The binder covered a largely helical surface of a Brachybacterium TetR family transcriptional regulator C-terminal domain-containing protein, where alanines and larger hydrophobic side chains lay among charged ones.

Target sequence: MKALAAEADVPPSSMLYTMPSHAVARDRALEAIAPAIHQRISGLPAEPPAEGPERARMLLEALLALGAERRLEASVLQVLSASALTEPGLQPIWREVDGTIRDVCAQALRAQSVRGDLVALDHLHTVMAGLTAQLMNRGEGRSSRWADAVLERELAR

Starting minibinder, 86 residues: SDDDDDMTEEEKLAAELFKDIFGVEPKDYYKSDGGREFREEVKKAKEDGDDDKAKEIEEEFDNRLKNFFDLALDAAKDVLDEIDNN

At the outset, binder helices 2 and 5 lay across target Ala25 and Ala29, while binder Phe22, Tyr29, Leu65 and Phe68 gathered around target Leu72. All structures and binding effects here were predicted by computation, and none was measured. Each candidate was made from the best design so far, the incumbent, and compared with it.

## Candidate 1

Leu17→Tyr gave a far poorer predicted binder. The leucine, on helix 2, had rested against target Ala25, Arg26 and Ala29, but the mutant could not be placed reliably. The aromatic ring was probably too large for this spot.

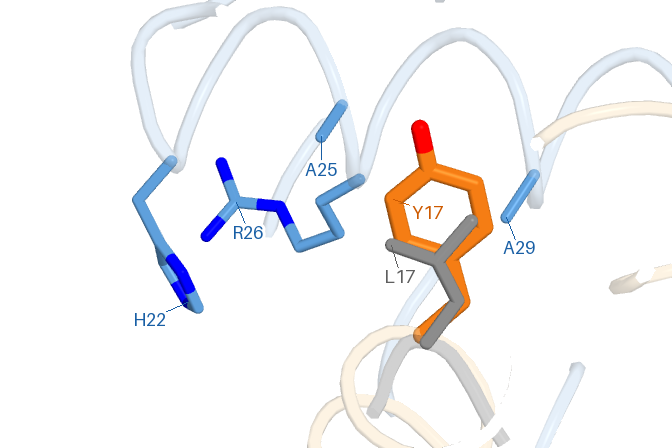
Leu17→Tyr is shown with the old side chain gray, the new one orange, and target His22, Ala25, Arg26 and Ala29 blue. The close-ups each come from a single predicted structure, whose polar contacts are dashed; the text follows the consensus of the predictions, so the two can differ.

## Candidate 2

With Tyr29→Glu + Glu41→Asp + Leu65→Phe, the modelled interaction got weaker. Binder Tyr29 and Leu65 had both pressed on target Leu72; Glu29 only grazed it, and Phe65 made no lasting contact. Position 41 had no steady partner either way, so uncovering the hydrophobic leucine was the likelier cost.

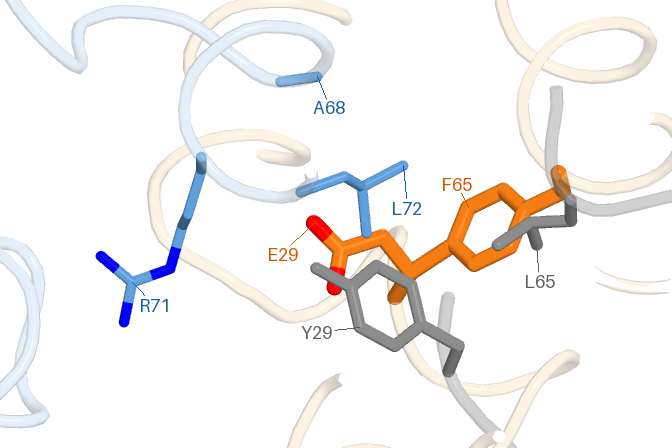
Tyr29→Glu and Leu65→Phe are shown with target Ala68, Arg71 and Leu72.

## Candidate 3

Asp20→Arg + Arg64→Met + Phe68→Met weakened the modelled interaction. The binder shifted, and its Arg20 traded a hydrogen bond to target His22 for links to Asp27 and Ser83, while approaching the like-charged Arg26. Binder Met64 lost the salt bridge to target Glu73, and Met68 gave up the ring's packing against target Ile33, Ile37 and Leu72.

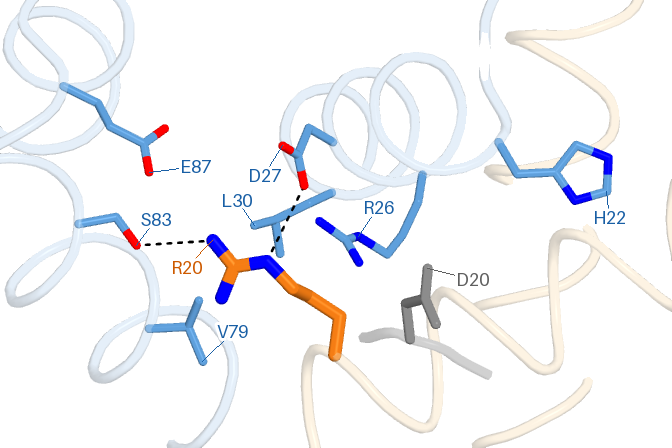
Asp20→Arg appears with target residues including His22, Arg26, Asp27 and Ser83.

## Candidate 4

Ile83→Glu gave a better predicted binder. Near the end of helix 5, the isoleucine had hardly reached target Ser21, whereas glutamate formed a hydrogen bond with it. A polar partner apparently suited the serine, even though binder Asp33 lost its salt bridge to target Arg71. This candidate became the incumbent.

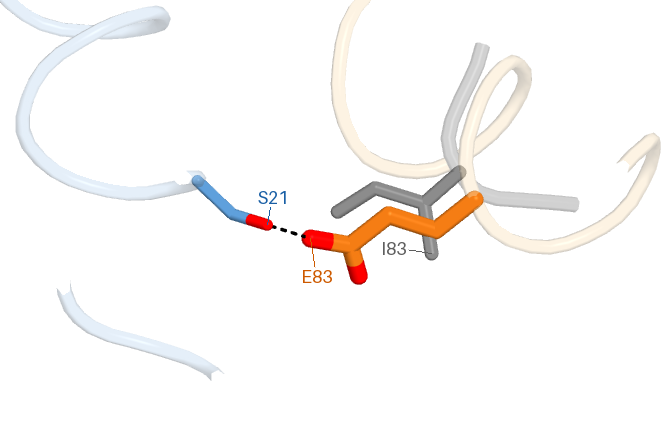
Ile83→Glu is shown beside target Ser21.

## Candidate 5

With Leu17→Ile + Gly34→Ala + Glu60→Arg, the modelled interaction got much stronger. Binder Ile17 stayed against target Ala25 and Arg26 but left His22, and loop position 34 still only brushed target Arg71. On helix 5, Arg60 replaced an unengaged glutamate and formed a salt bridge with target Glu69. Binder Glu37, Glu41 and Phe61 also gained contacts with target Ala68.

Reversing the charge near an acidic residue was a plausible cause, though no mutation was tested alone. All three were carried forward.

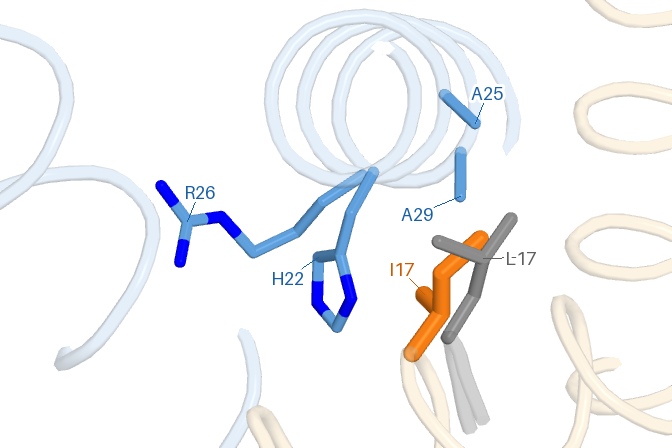
Leu17→Ile is shown with target His22, Ala25, Arg26 and Ala29.

## Candidate 6

Ile17→Leu + Arg60→Glu + Glu83→Ile produced a far poorer predicted binder. These reversions removed the salt bridge to target Glu69 and the hydrogen bond to Ser21, although binder Leu17 added contact with target Ala29. Only Ala34 still differed from the start, so it seemed unable to sustain the gains alone.

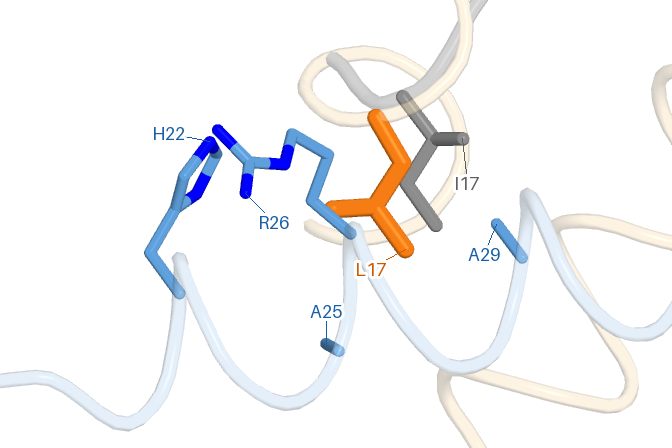
Ile17→Leu appears beside target His22, Ala25, Arg26 and Ala29.

## Candidate 7

Phe38→Val, on helix 4, made the modelled interaction weaker. Valine settled against target Ala68, which the ring had only skimmed, but binder Asp20, Phe61 and Phe68 lost packing against target Arg26, Glu69 and Val76, respectively. The phenylalanine may have braced the binder's other interface residues.

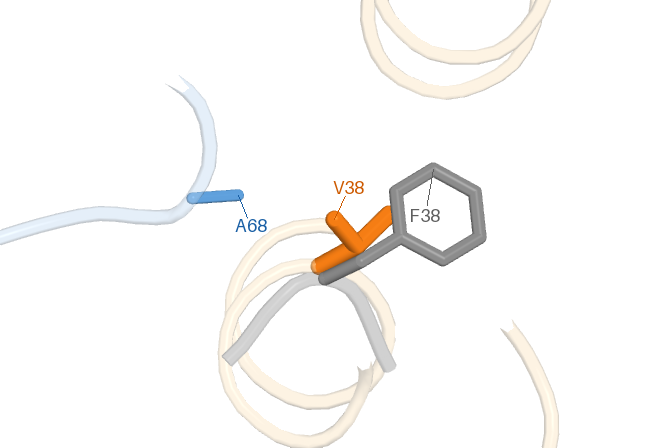
Phe38→Val is shown with target Ala68.

## Candidate 8

Leu71→Lys left predicted binding about the same. On helix 5, lysine lay against target Ala32 and Ile33 as leucine had, presumably using the hydrocarbon part of its side chain. Binder Asp33 regained its salt bridge to target Arg71 without evident benefit, and the mutation was not kept.

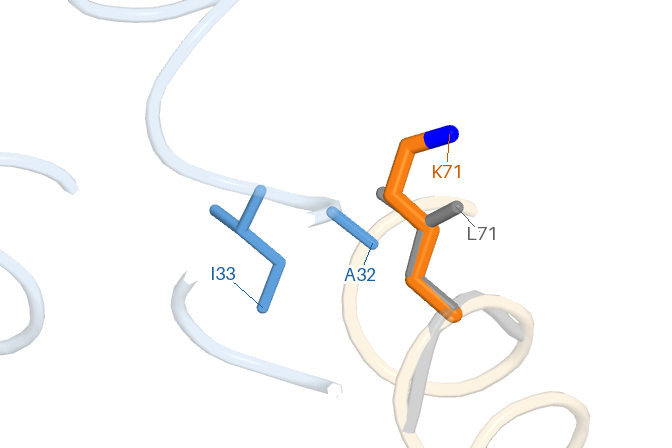
Leu71→Lys is shown with target Ala32 and Ile33, the old binder superimposed on the new pose.

## Candidate 9

After Asp52→Glu, the modelled interaction was essentially unchanged. Neither side chain at this helix 5 position engaged the target consistently, and the charge was conserved. The incumbent stayed.

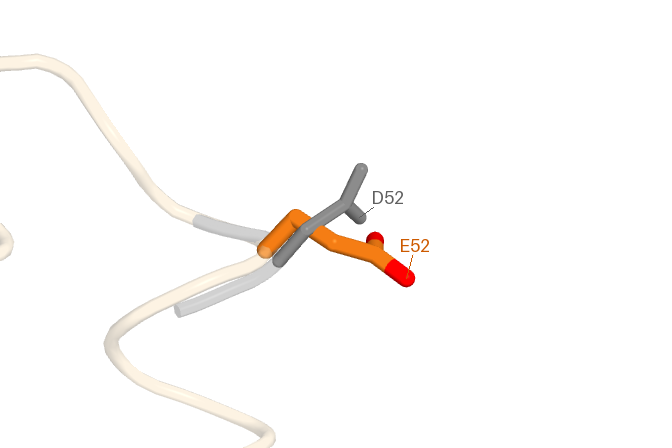
Asp52→Glu is shown with no target residue near enough to draw.

## Candidate 10

Glu16→Ile + Leu71→Phe + Asp78→Asn made a far poorer predicted binder, with no dependable pose. Binder Glu16 had hydrogen-bonded to target His22, which an isoleucine side chain cannot do. Phenylalanine might also have crowded target Ala32 and Ile33, while binder Asp78 had scarcely met target Arg28. The effects could not be separated.

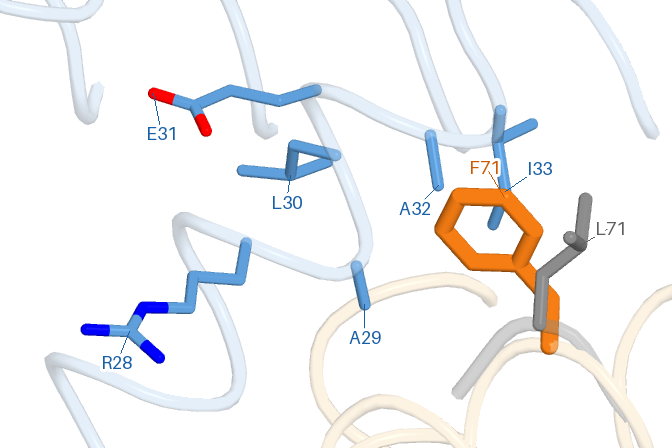
Leu71→Phe is overlaid on the earlier design's pose, beside target Arg28 through Ile33.

## Candidate 11

Phe38→Leu + Arg64→Lys + Ala75→Gly weakened the modelled interaction. Binder Leu38 reached target Ala68 and Lys64 preserved the salt bridge to target Glu73, but Gly75 lost most of alanine's contact with target Arg28 and Ala29. The hydrogen bond to target Ser21 also vanished. Glycine may have loosened helix 5, though removing Phe38 could also have mattered.

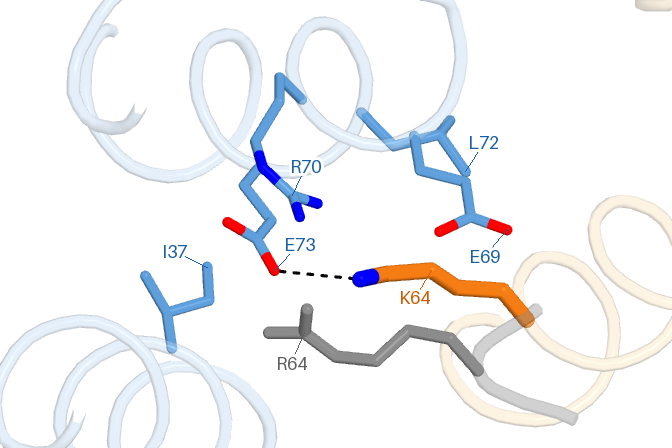
Arg64→Lys is shown with target Ile37, Glu69, Arg70, Leu72 and Glu73.

## Candidate 12

With Glu16→Met + Ile17→Leu + Glu83→Gln, the modelled interaction got much weaker. Binder Met16 touched target His22 without the former hydrogen bond, whereas Gln83 kept its bond to target Ser21. Leu17 again reached target Ala29, and packing against target Glu69 and Val76 diminished. Both returns to leucine thus fared badly, hinting at a preference for isoleucine, though each came with other mutations.

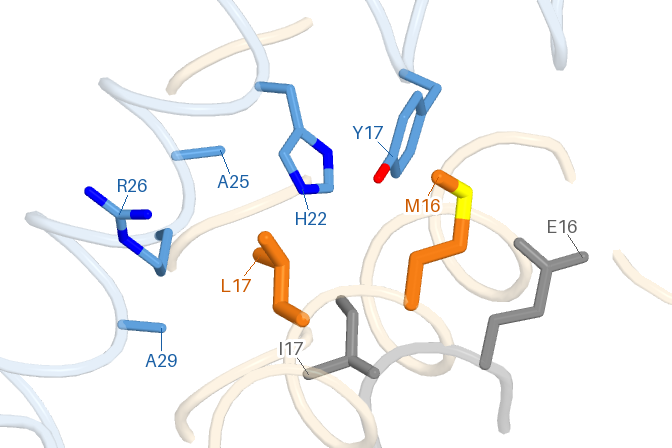
Ile17→Leu and Glu16→Met appear with target residues including His22, Ala25, Arg26 and Ala29.

## Candidate 13

Asp20→Phe + Asp33→Asn + Asp78→Asn yielded a far poorer predicted binder whose position on the target was uncertain. Binder Asp20 had made a hydrogen bond to target His22 and a salt bridge to Arg26, neither available to phenylalanine. Since the other two aspartates had little or no target contact, position 20 was the main suspect.

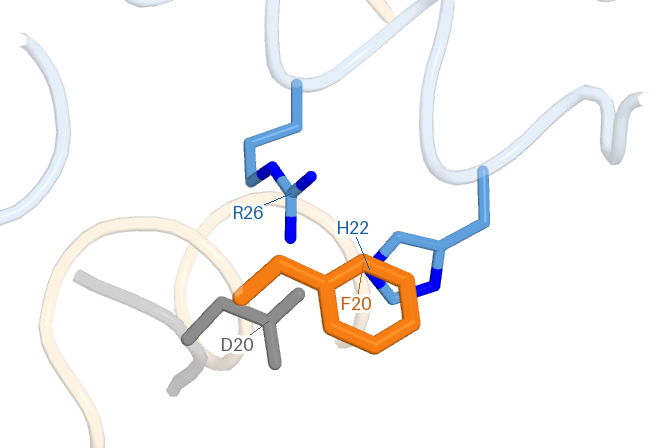
Asp20→Phe is overlaid on the earlier design's pose, beside target His22 and Arg26.

## Candidate 14

Phe61→Tyr made the modelled interaction weaker. This helix 5 ring still lay against target Ala68, Glu69 and Leu72, and gained a hydrogen bond to the Ala68 backbone, but binder Phe68 lost its packing against target Val76. Accommodating the hydroxyl may have disturbed the fit; the local contacts alone did not explain the result.

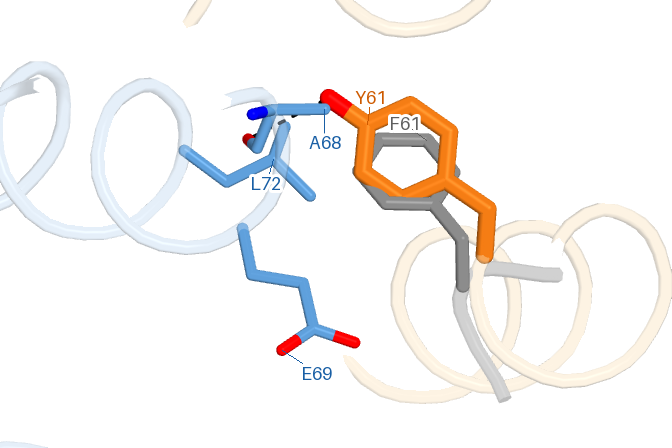
Phe61→Tyr is shown with target Ala68, Glu69 and Leu72.

## Candidate 15

Phe61→Leu gave a poorer predicted binder. Where the ring had spanned target Ala68, Glu69 and Leu72, leucine merely grazed Leu72. Binder Phe38 picked up contacts there, but Asp20, Arg60 and Leu65 lost packing. Leucine was probably too small to replace the ring.

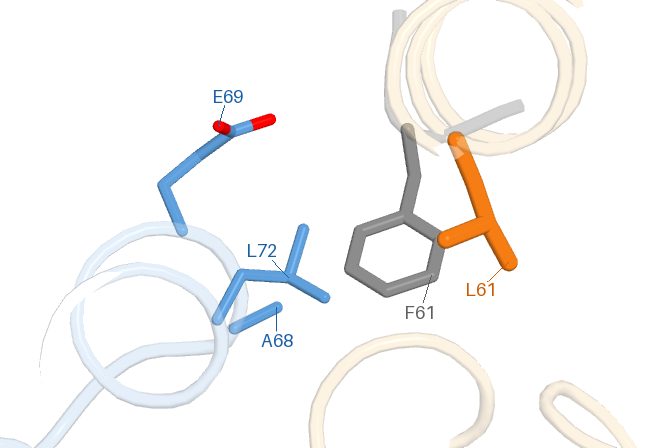
Phe61→Leu is shown with target Ala68, Glu69 and Leu72.

## Candidate 16

Ala72→Phe + Ala76→Gly + Val79→Lys greatly weakened the modelled interaction, and no trustworthy pose emerged. Binder Val79 had nestled among target Ser21, Val24, Ala25 and Arg28, while the two alanines lightly touched target Ala29 and Ala25. A bulky ring, a more flexible helix 5 or a positive charge near target Arg28 could each have contributed.

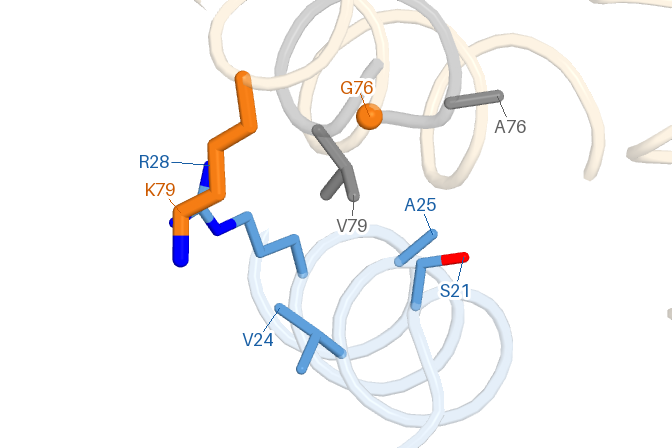
Val79→Lys and Ala76→Gly are overlaid on the earlier design's pose, with target Ser21, Val24, Ala25 and Arg28.

## Candidate 17

Ala75→Thr produced a far poorer predicted binder. The alanine had fitted against target Arg28 and Ala29, and with threonine no convincing arrangement was found. Its larger, branched side chain probably lacked room, and it is also less suited to a helix.

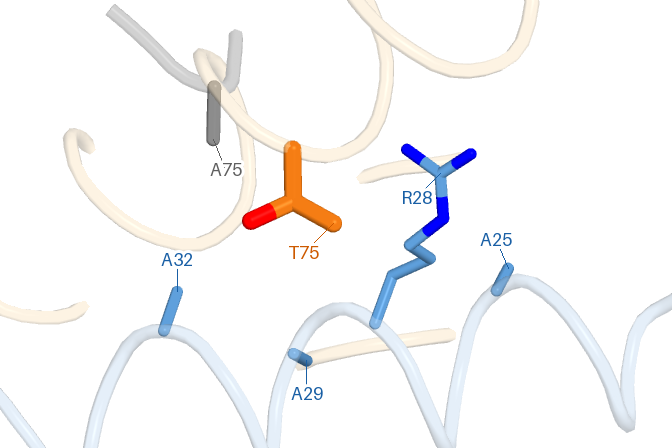
Ala75→Thr appears with target Ala25, Arg28, Ala29 and Ala32.

## Candidate 18

With Ala34→Gly + Arg64→Phe + Ala76→Gly, the modelled interaction got much weaker. Binder Phe64 leaned on target Leu72 instead of pairing with Glu73, and the pose moved, shedding contacts with target Arg26, Ala68 and Glu69. Positions 34 and 76 remained marginal contacts, but glycine's flexibility may have compounded the loss of the salt bridge.

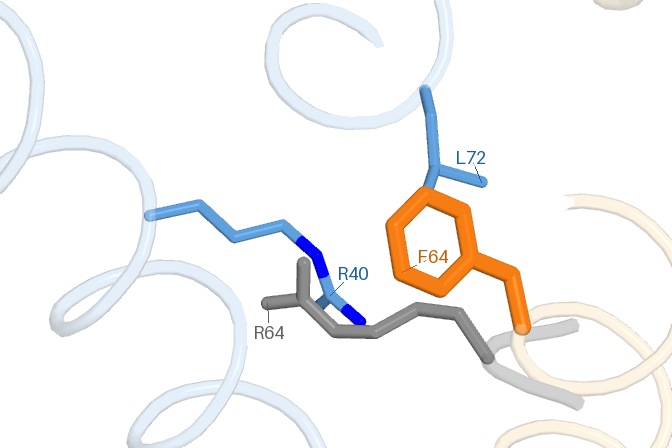
Arg64→Phe is shown with target Arg40 and Leu72, the old binder superimposed on the new pose.

## What the predictions favored

The best design was candidate 5, a far better predicted binder than the start, carrying Leu17→Ile + Gly34→Ala + Glu60→Arg + Ile83→Glu.

Final sequence: SDDDDDMTEEEKLAAEIFKDIFGVEPKDYYKSDAGREFREEVKKAKEDGDDDKAKEIEERFDNRLKNFFDLALDAAKDVLDEEDNN

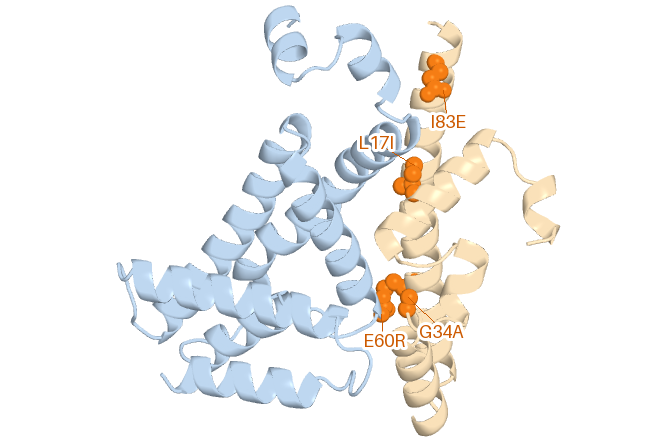
The whole final complex is shown with the target pale blue, the binder pale orange, and side chains that differ from the start as orange spheres.

The predictions favored hydrophobic cover over target Ile33, Leu72 and Val76, supplied by binder Ile21, Phe22, Tyr29, Phe61, Leu65 and Phe68. Single mutations supported phenylalanine at both 61 and 38. Facing target Ala25 and Ala29, compact side chains fared best: alanine at binder position 75 and, less certainly, isoleucine at 17 and valine at 79. Position 71 tolerated lysine.

Around this core, the favored design matched polar partners. Binder Glu83 bonded to target Ser21, the only gain traced to a single mutation. Grouped mutations suggested acidic residues at binder positions 16 and 20 for target His22 and Arg26, and positive ones at 60 and 64 for target Glu69 and Glu73.

The predictions argued against added bulk at binder positions 17 and 75 and, more tentatively, against glycine in helix 5, uncovering target Leu72, or replacing paired charges with hydrophobic side chains.